Student: The target is a sporulation protein from Bacillaceae: MMLKDYLTKMKIGLPKTMVHLDRDVYVAGSVINGTIEIKGGLIKNKIKRYDIDLISTDTHDSIEETLNSHSVFCSLECCPNQTGKISFLLNVPDDIQHISNDFFNYSLSINIDFGNANNITQNVPILIDRH

The starting binder is a nanobody: AVQLQASGGGFVQPGGSLRLSCAASGFTIRYKVMNWFRQAPGKEREFVSEISGSDDNTYYADSVKGRFTISRDNSKNTVYLQMNSLRAEDTATYYCAKRQASRSGTSRYRYWGQGTQVTVSS

This is the structural model for those sequences.
């Protein structure tokens, strides 16, 4: 195993992400306004695509449903010792109230693809409340 | 059951046009990321086009940009691929797919269906 392969397996040197959301709690029909802060890793990386998925998870069987998605193909540089930002807006569907029970958890799944099978994923729990 | 049924393929001369349809059942396509892929005999399946769930932004492989257009009709639960200026290289089986995130964060295509054959020859 080459040193490069070992470091990649341990995710050493990949960029790190932090997600900031404008609210703690959302309701159906509202807009999630967020920022992904990306701290550059040990080497220069290029972001090829990112995905922001609003997911509901049934707590009984762990089945996930994607409620809304924002996907962007891009060519963004992520340089060592630099911090970048990606701002996003994502609608909470206004018909989410038609989900039939109280046993759902909601989250944002954020995936950042650097190509070459290198991805960063972050899951951010969110609350979607009744009016 | 979740199904994706692609149709609209056929034989066409170079420079011609076809419109593919992908009818979904068992889920609604509204807000979902939907895709077209294609596979020629002896080749790996390749990305053709994607339509984003939230804002219907569209993306295309370089080989088809300017010639192909992906769209959706939520009322018919159907995704379309309008293919213009067809070339011999476009000959393939065309598949539609739904992208779905996993808990590990690796995106996956959940369902491909049977596909529809497009043959471009003089």
């Amino acid at each position: 195993m080459m040193l490069k392969d070992y470091l990649t397996k341990m995710k050493i040197g990949l960029p790190k992400t932090m997600v900031h959301l404008d609210r703690d709690v959302y309701v159906a029909g509202s807009v999630i306004n967020g920022t992904i802060e990306i701290k550059g890793g040990l080497i220069k990386n290029k972001i090829k695509r990112y995905d922001i998925d609003l997911i509901s998870t049934d707590t009984h069987d762990s089945i996930e449903e994607t409620l809304n998605s924002h996907s962007v193909f891009c060519s963004l540089e992520c340089c060592p010792n630099q911090t970048g930002k990606i701002s996003f807006l994502l609608n909470v569907p206004d018909d989410i109230q038609h989900i039939s029970n109280d046993f759902f958890n909601y989250s944002l799944s954020i995936n950042i693809d650097f190509g070459n099978a290198n991805n960063i994923t972050q899951n951010v729990p969110i609350l979607i409340d009744r009016h | 059951a979740v199904q994706l049924q692609a149709s609209g393929g056929g034989f066409v001369q170079p420079g011609g046009s076809l419109r593919l349809s992908c009818a979904a059942s068992g889920f609604t396509i509204r807000y979902k990321v939907m895709n077209w892929f294609r596979q020629a005999p002896g080749k790996e399946r390749e990305f053709v086009s994607e339509i984003s769930g939230s804002d219907d932004n569209t993306y295309y492989a370089d080989s088809v940009k300017g010639r192909f257009t992906i769209s959706r009709d939520n009322s018919k639960n159907t995704v379309y691929l309008q293919m213009n200026s067809l070339r011999a290289e476009d000959t393939a089986t065309y598949y539609c797919a739904k992208r779905q995130a996993s808990r590990s964060g690796t995106s996956r295509y959940r369902y491909w269906g049977q596909g529809t054959q497009v043959t471009v020859s003089s």

How does it sit?

Tutor: The structures and binding outcomes here are all predictions, with no measurements behind them. Numbering is sequential along each chain, not an antibody scheme.

The binder lies mostly against the target's strands. Tyr31 in its CDR1 loop, and Gly53 and Ser54 in CDR2, form backbone hydrogen bonds with target Ser69. Binder Phe47 and Tyr59 rest against target Phe73, and binder Glu50 pairs with target Arg49. In CDR3, Arg99 forms salt bridges with target Asp51 and Asp53, and Arg103 with target Glu64. This is our parent sequence until something ranks higher.

Student: Do Val33Ile, Ser54Lys and Tyr59Phe strengthen the binder's hold?

Tutor: No, predicted binding gets far weaker. In the parent, Ser54 nestles against target Asn68, Ser69 and His70, Tyr59 hydrogen-bonds to the target's Ser71 backbone, and Val33 makes only glancing contact. Lysine may crowd the strand, and phenylalanine lacks tyrosine's hydroxyl, but the variant has no reliable pose to check.

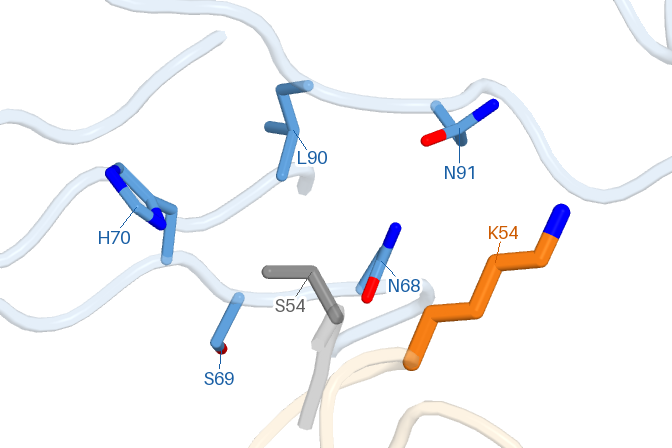
Ser54Lys near target Asn68, Ser69 and His70, with the old side chain gray, the new one orange and target residues blue. Dashes in these pictures mark polar contacts in a single prediction; some don't hold up in repeat predictions, and the text doesn't count them.

Student: Evaluate Ser54Leu, Ala101Trp and Thr106Gln: better binder, worse binder, or equivalent?

Tutor: A much worse binder, by prediction, and its placement is uncertain. All three side chains grow. Binder Ala101 sits against target Asp53, where tryptophan may not fit, and leucine could disturb Ser54's strand pairing. Thr106 only grazes target Thr121.

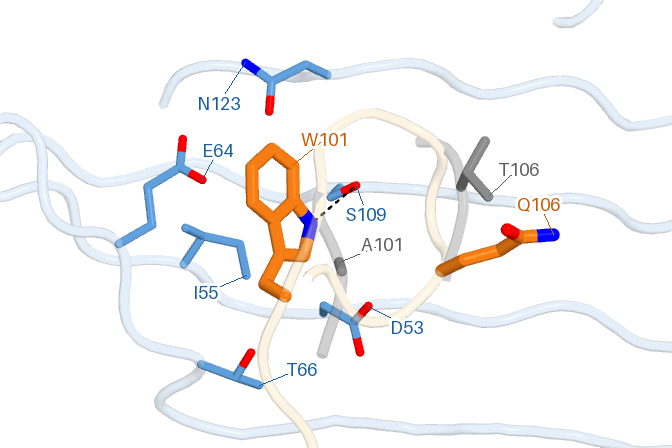
Ala101Trp and Thr106Gln, with target Asp53, Ile55 and Ser109.

Student: Claim: Ser52Tyr with Gln100Leu binds better than the parent sequence. Agree or disagree?

Tutor: Disagree; it is predicted to bind far worse. Binder Ser52 skims target Ser69, His70 and Ser71, perhaps leaving no room for a ring. Leucine also cannot make Gln100's hydrogen bond to the target's Glu64 backbone. Without a dependable pose, either could be responsible.

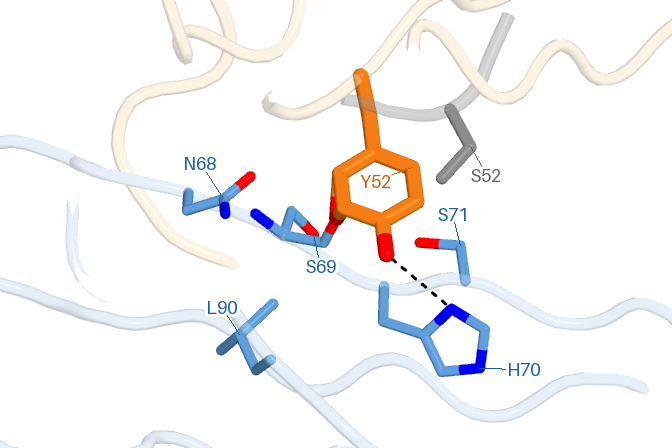
Ser52Tyr beside target Ser69, His70 and Ser71.

Student: Does Ser52Asn with Ser54Leu tighten the hold?

Tutor: No, computed binding gets weaker, and no clear pose emerges. Both positions face the strand around target His70. Leucine at 54 has now appeared in two losing variants, suggesting that a bulky nonpolar group suits this spot poorly.

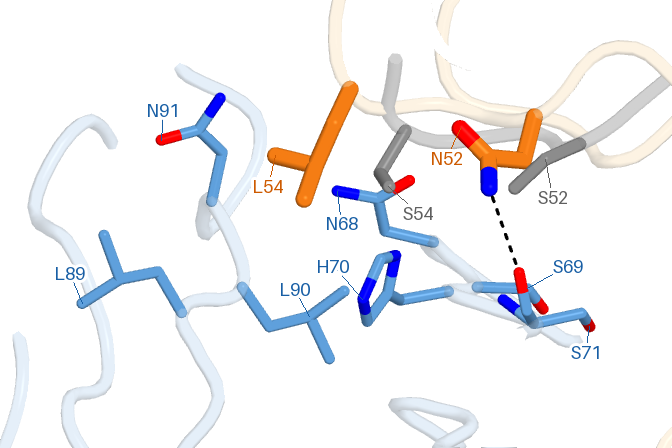
Ser54Leu and Ser52Asn, with target Asn68, Ser69, His70 and Ser71.

Student: Evaluate Ser52Asn, Ser102Asn and Gly105Tyr: better, worse or equivalent?

Tutor: A far better binder in the predictions, and the new parent sequence. Where serine hardly reached, Asn52 lies against target His70 and hydrogen-bonds to it and to the Ser71 backbone. Binder Val33 settles onto target Ser69, although Ser54 and Asp55 lose hydrogen bonds to target Asn68 and His70, respectively. Neither new CDR3 residue makes lasting contact, so the longer polar side chain at 52 is the likeliest cause, though it is not tested alone.

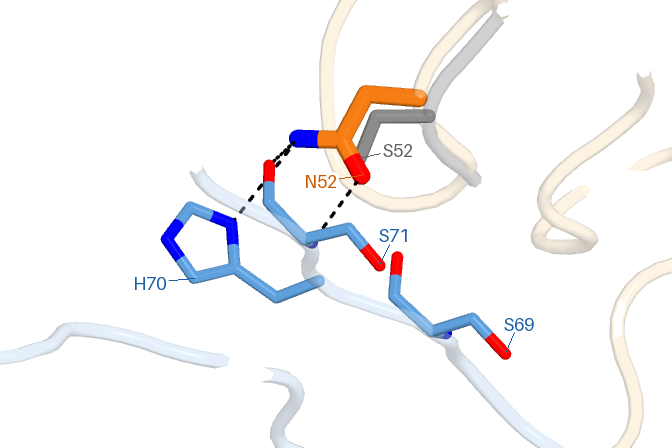
Ser52Asn beside target Ser69, His70 and Ser71.

Student: Claim: Ala101Pro, Tyr105Gly and Thr106Gly improve on that parent. Agree?

Tutor: Agree, it is expected to bind better, and all three carry forward. Pro101 rests on target Asp53 and Ile55 just as alanine did, and binder positions 105 and 106 remain unengaged. The contacts don't explain the gain; proline may stiffen CDR3 in a useful shape.

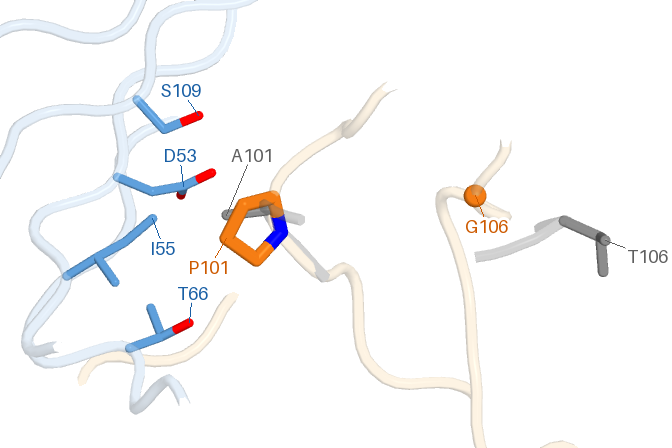
Ala101Pro and Thr106Gly, with target Asp53, Ile55 and Ser109.

Student: Do Asn52Phe and Arg108Phe strengthen binding?

Tutor: No, modelled binding gets much weaker. Phe52 touches target Ser71 and Phe73 but cannot replace asparagine's hydrogen bonds, and binder Tyr31 loses its backbone bond to target Ser69. The ring may be levering the loops off the strand. Phe108 gives up a salt bridge to target Asp113 and finds no stable replacement.

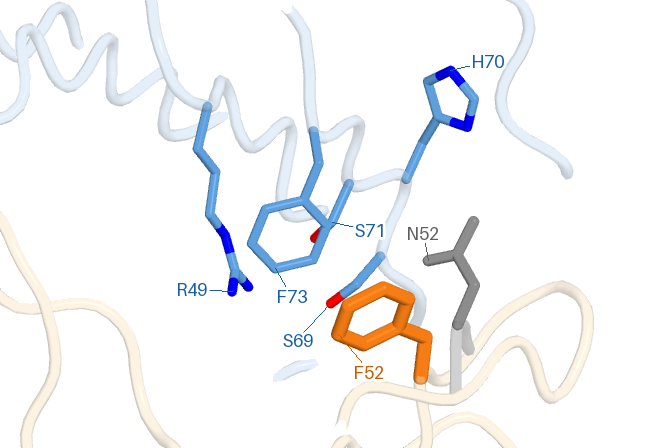
Asn52Phe near target His70, Ser71 and Phe73.

Student: How do Asn52Ser, Asn102Gly and Arg103Phe rate: better, worse or equivalent?

Tutor: Worse, by prediction. Ser52 keeps the bond to the target's Ser71 backbone but loses the one to His70. Gly102 drops the hydrogen bond Asn102 makes to target Asn111 in this parent, and Phe103 cannot pair with target Glu64. Any of these polar losses could outweigh the contacts gained elsewhere.

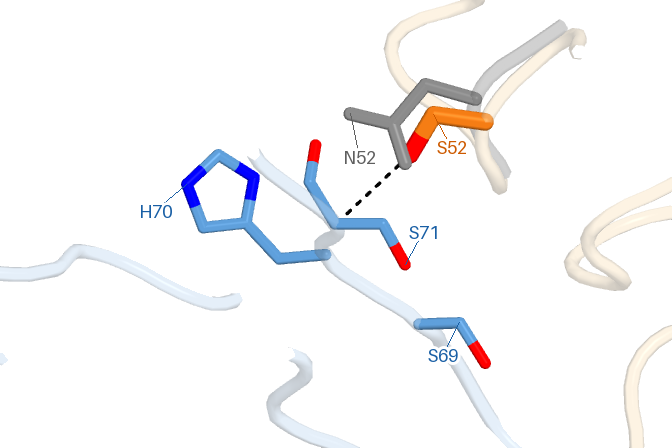
Asn52Ser beside target Ser69, His70 and Ser71.

Student: Claim: Asn52Tyr, Asn102Pro and Arg103Gly make a better binder. Agree or disagree?

Tutor: Disagree; computed binding is far worse, with no trustworthy pose. This step removes the same side chains that engage target His70, Asn111 and Glu64, and again puts a ring at binder position 52, where it may crowd the strand.

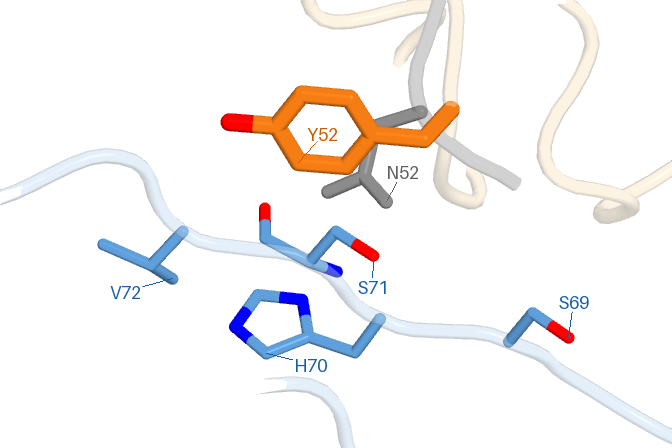
Asn52Tyr laid onto the earlier design's pose, with target Ser69, His70 and Ser71.

Student: Does Asn52Glu with Arg108Lys strengthen the hold?

Tutor: Yes, it strengthens predicted binding, and this becomes the parent sequence. Glu52 keeps the hydrogen bonds to target His70 and the Ser71 backbone, now leaning on Ser71. Lys108 makes no persistent contact, shedding both the salt bridge to target Asp113 and a close approach to the positive target Arg49. The gain could come from the carboxylate, a strong hydrogen-bond acceptor, or from reduced repulsion. The backbone of binder Gly106 also takes over from Asn102 in bonding to target Asn111.

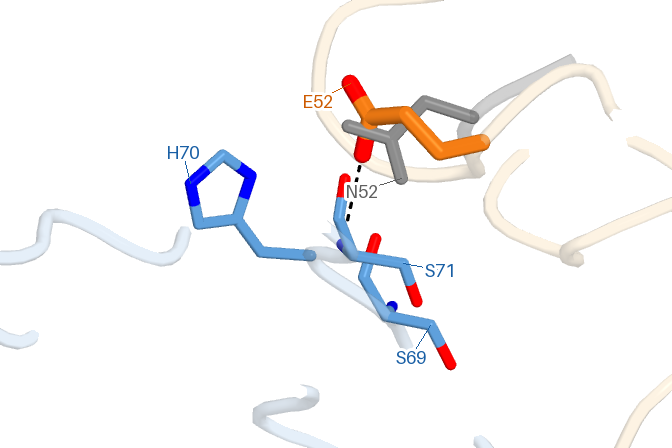
Asn52Glu beside target Ser69, His70 and Ser71.

Student: Evaluate Pro101Val with Tyr109Leu: better, worse or equivalent?

Tutor: A worse binder, as modelled. Val101 still meets target Asp53 and Ile55 but misses target Ser109, and Gly106 loses its bond to target Asn111. That fits proline shaping the loop, although replacing binder Tyr109, which only brushes target Arg49, could also matter.

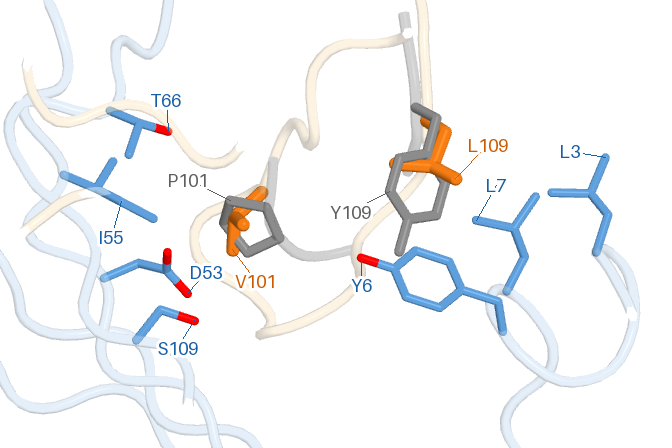
Pro101Val and Tyr109Leu, with target Asp53, Ile55 and Ser109.

Student: Claim: Glu50Asn, Glu52Tyr and Asp55Ser beat the parent sequence. Agree?

Tutor: Disagree; the variant is predicted to bind far worse. The binder shifts, taking Asn50 to target Asn68 and Ser69, Tyr52 toward target Asn91 and Pro93, and Ser55 to target Asp95. The salt bridge to target Arg49 goes, as do the backbone bonds from binder Tyr31 and Ser54 to target Ser69. The new contacts apparently cannot make up for that pairing.

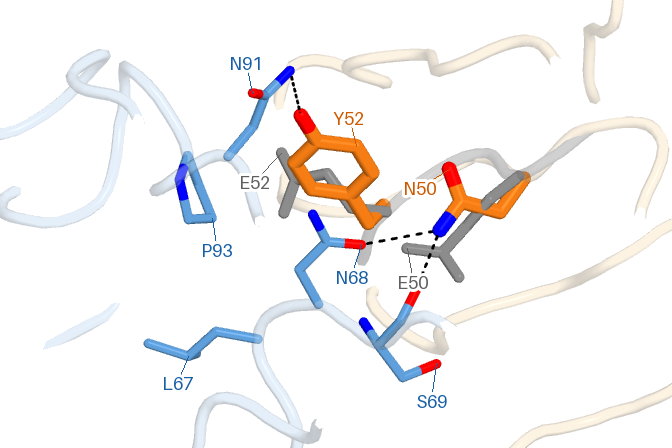
Glu52Tyr and Glu50Asn, with the old binder laid onto the new pose, near target Asn68, Ser69, Asn91 and Pro93.

Student: Do Glu52Phe, Gln100Leu and Ser107Glu improve the grip?

Tutor: No, expected binding gets far weaker, and the pose is unresolved. Phenylalanine cannot supply Glu52's hydrogen bonds to target His70 and Ser71. Binder Gln100 and Ser107 touch only lightly, though glutamate at 107 might be repelled by target Asp51.

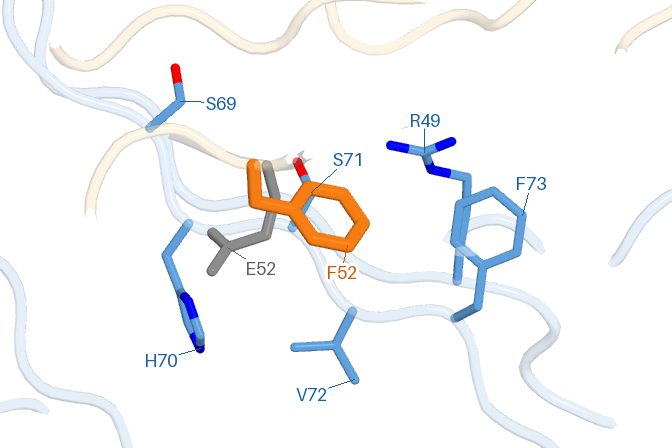
Glu52Phe laid onto the earlier design's pose, with target His70, Ser71 and Phe73.

Student: Evaluate Gly53Asp, Tyr59Val and Pro101His against the parent.

Tutor: A far worse binder by computation, with no convincing placement. Each substitution alters an anchor. Binder Gly53 pairs with the target's Ser69 backbone, where a side chain may intrude. Valine lacks Tyr59's hydroxyl and its reach toward target Val72 and Phe73, and histidine may be too large for Pro101's seat on target Asp53 and Ile55.

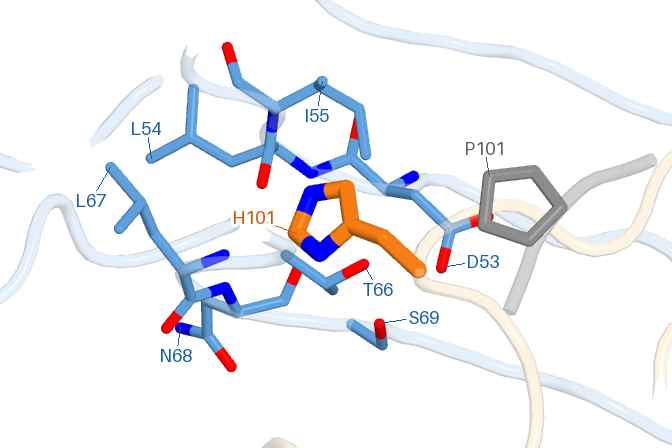
Pro101His laid onto the earlier design's pose, with target Asp53, Ile55 and Thr66.

Student: Claim: Tyr31His, Tyr59Phe and Ser104Trp give a better binder. Agree or disagree?

Tutor: Disagree; predicted binding is much worse. His31 keeps tyrosine's contacts and adds a hydrogen bond to target Asn68, while Trp104 finds no steady partner. Phe59 still meets target Phe73 but loses Val72 and the Ser71 backbone bond. The missing hydroxyl is a plausible cause, though binder Gly106 also lets go of target Asn111.

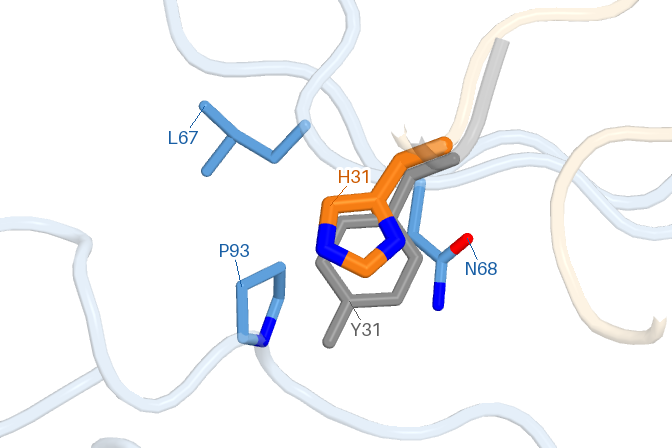
Tyr31His near target Leu67, Asn68 and Pro93.

Student: Does Glu50Tyr with Asn102His strengthen binding?

Tutor: No, modelled binding gets far weaker, and the variant cannot be placed reliably. Binder Glu50 pairs with target Arg49 and lies against Phe73, whereas Asn102 now only grazes target Thr121. Trading that negative charge for a bulky neutral ring seems the greater cost.

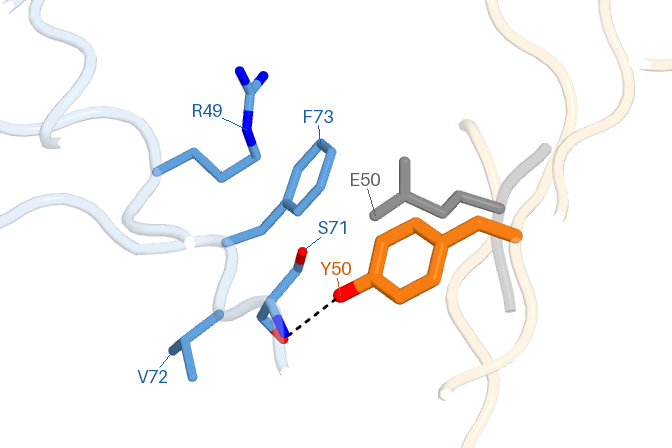
Glu50Tyr near target Arg49 and Phe73.

Student: Evaluate Val33His with Arg103His: better, worse or equivalent?

Tutor: Far worse in the predictions, again without a clear pose. Histidine is shorter than arginine and mostly neutral, so it probably loses the salt bridge to target Glu64. At binder position 33, it may crowd target Ser69 and Ser71, which valine only skims.

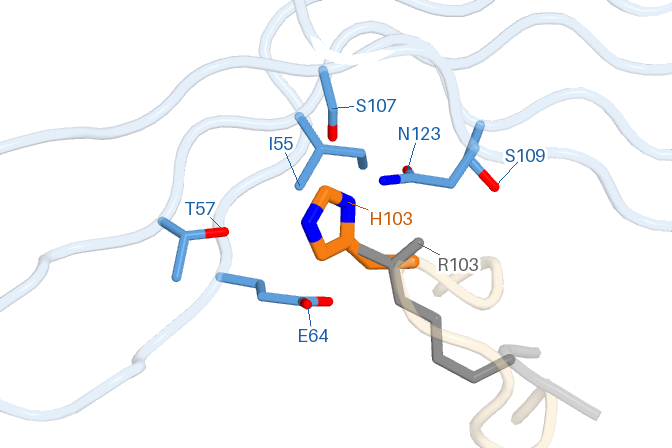
Arg103His laid onto the earlier design's pose, with target Ile55, Thr57 and Glu64.

Student: Which design ranks highest overall?

Tutor: The current parent, which differs from the start by Ser52Glu, Ala101Pro, Ser102Asn, Thr106Gly and Arg108Lys. It is predicted to bind far better than the start, with a confidently modelled interface.

Its sequence is: AVQLQASGGGFVQPGGSLRLSCAASGFTIRYKVMNWFRQAPGKEREFVSEIEGSDDNTYYADSVKGRFTISRDNSKNTVYLQMNSLRAEDTATYYCAKRQPNRSGGSKYRYWGQGTQVTVSS

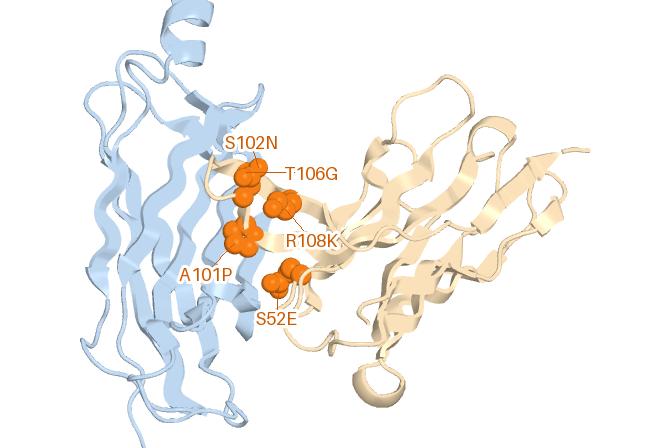
The whole final complex, with the target pale blue, the binder pale orange and side chains that differ from the start as orange spheres.

Student: What does this target want from a binder?

Tutor: Substitutions come in groups here, so single-position preferences are inferences. The predictions favor backbone pairing with target Ser69 through binder Tyr31, Gly53 and Ser54, with the latter two kept small. At binder position 52, they favor glutamate or asparagine, polar side chains that reach both target His70 and the Ser71 backbone. They also favor keeping binder Tyr59, with its hydroxyl, and Phe47 against target Phe73, and a compact Pro101 on target Asp53, Ile55 and Ser109.

The favored designs match charges too: binder Glu50 with target Arg49, binder Arg99 with target Asp51 and Asp53, and binder Arg103 with target Glu64. The predictions argue against removing those charges, against aromatic rings at binder position 52, and against bulky side chains at 54 or 101.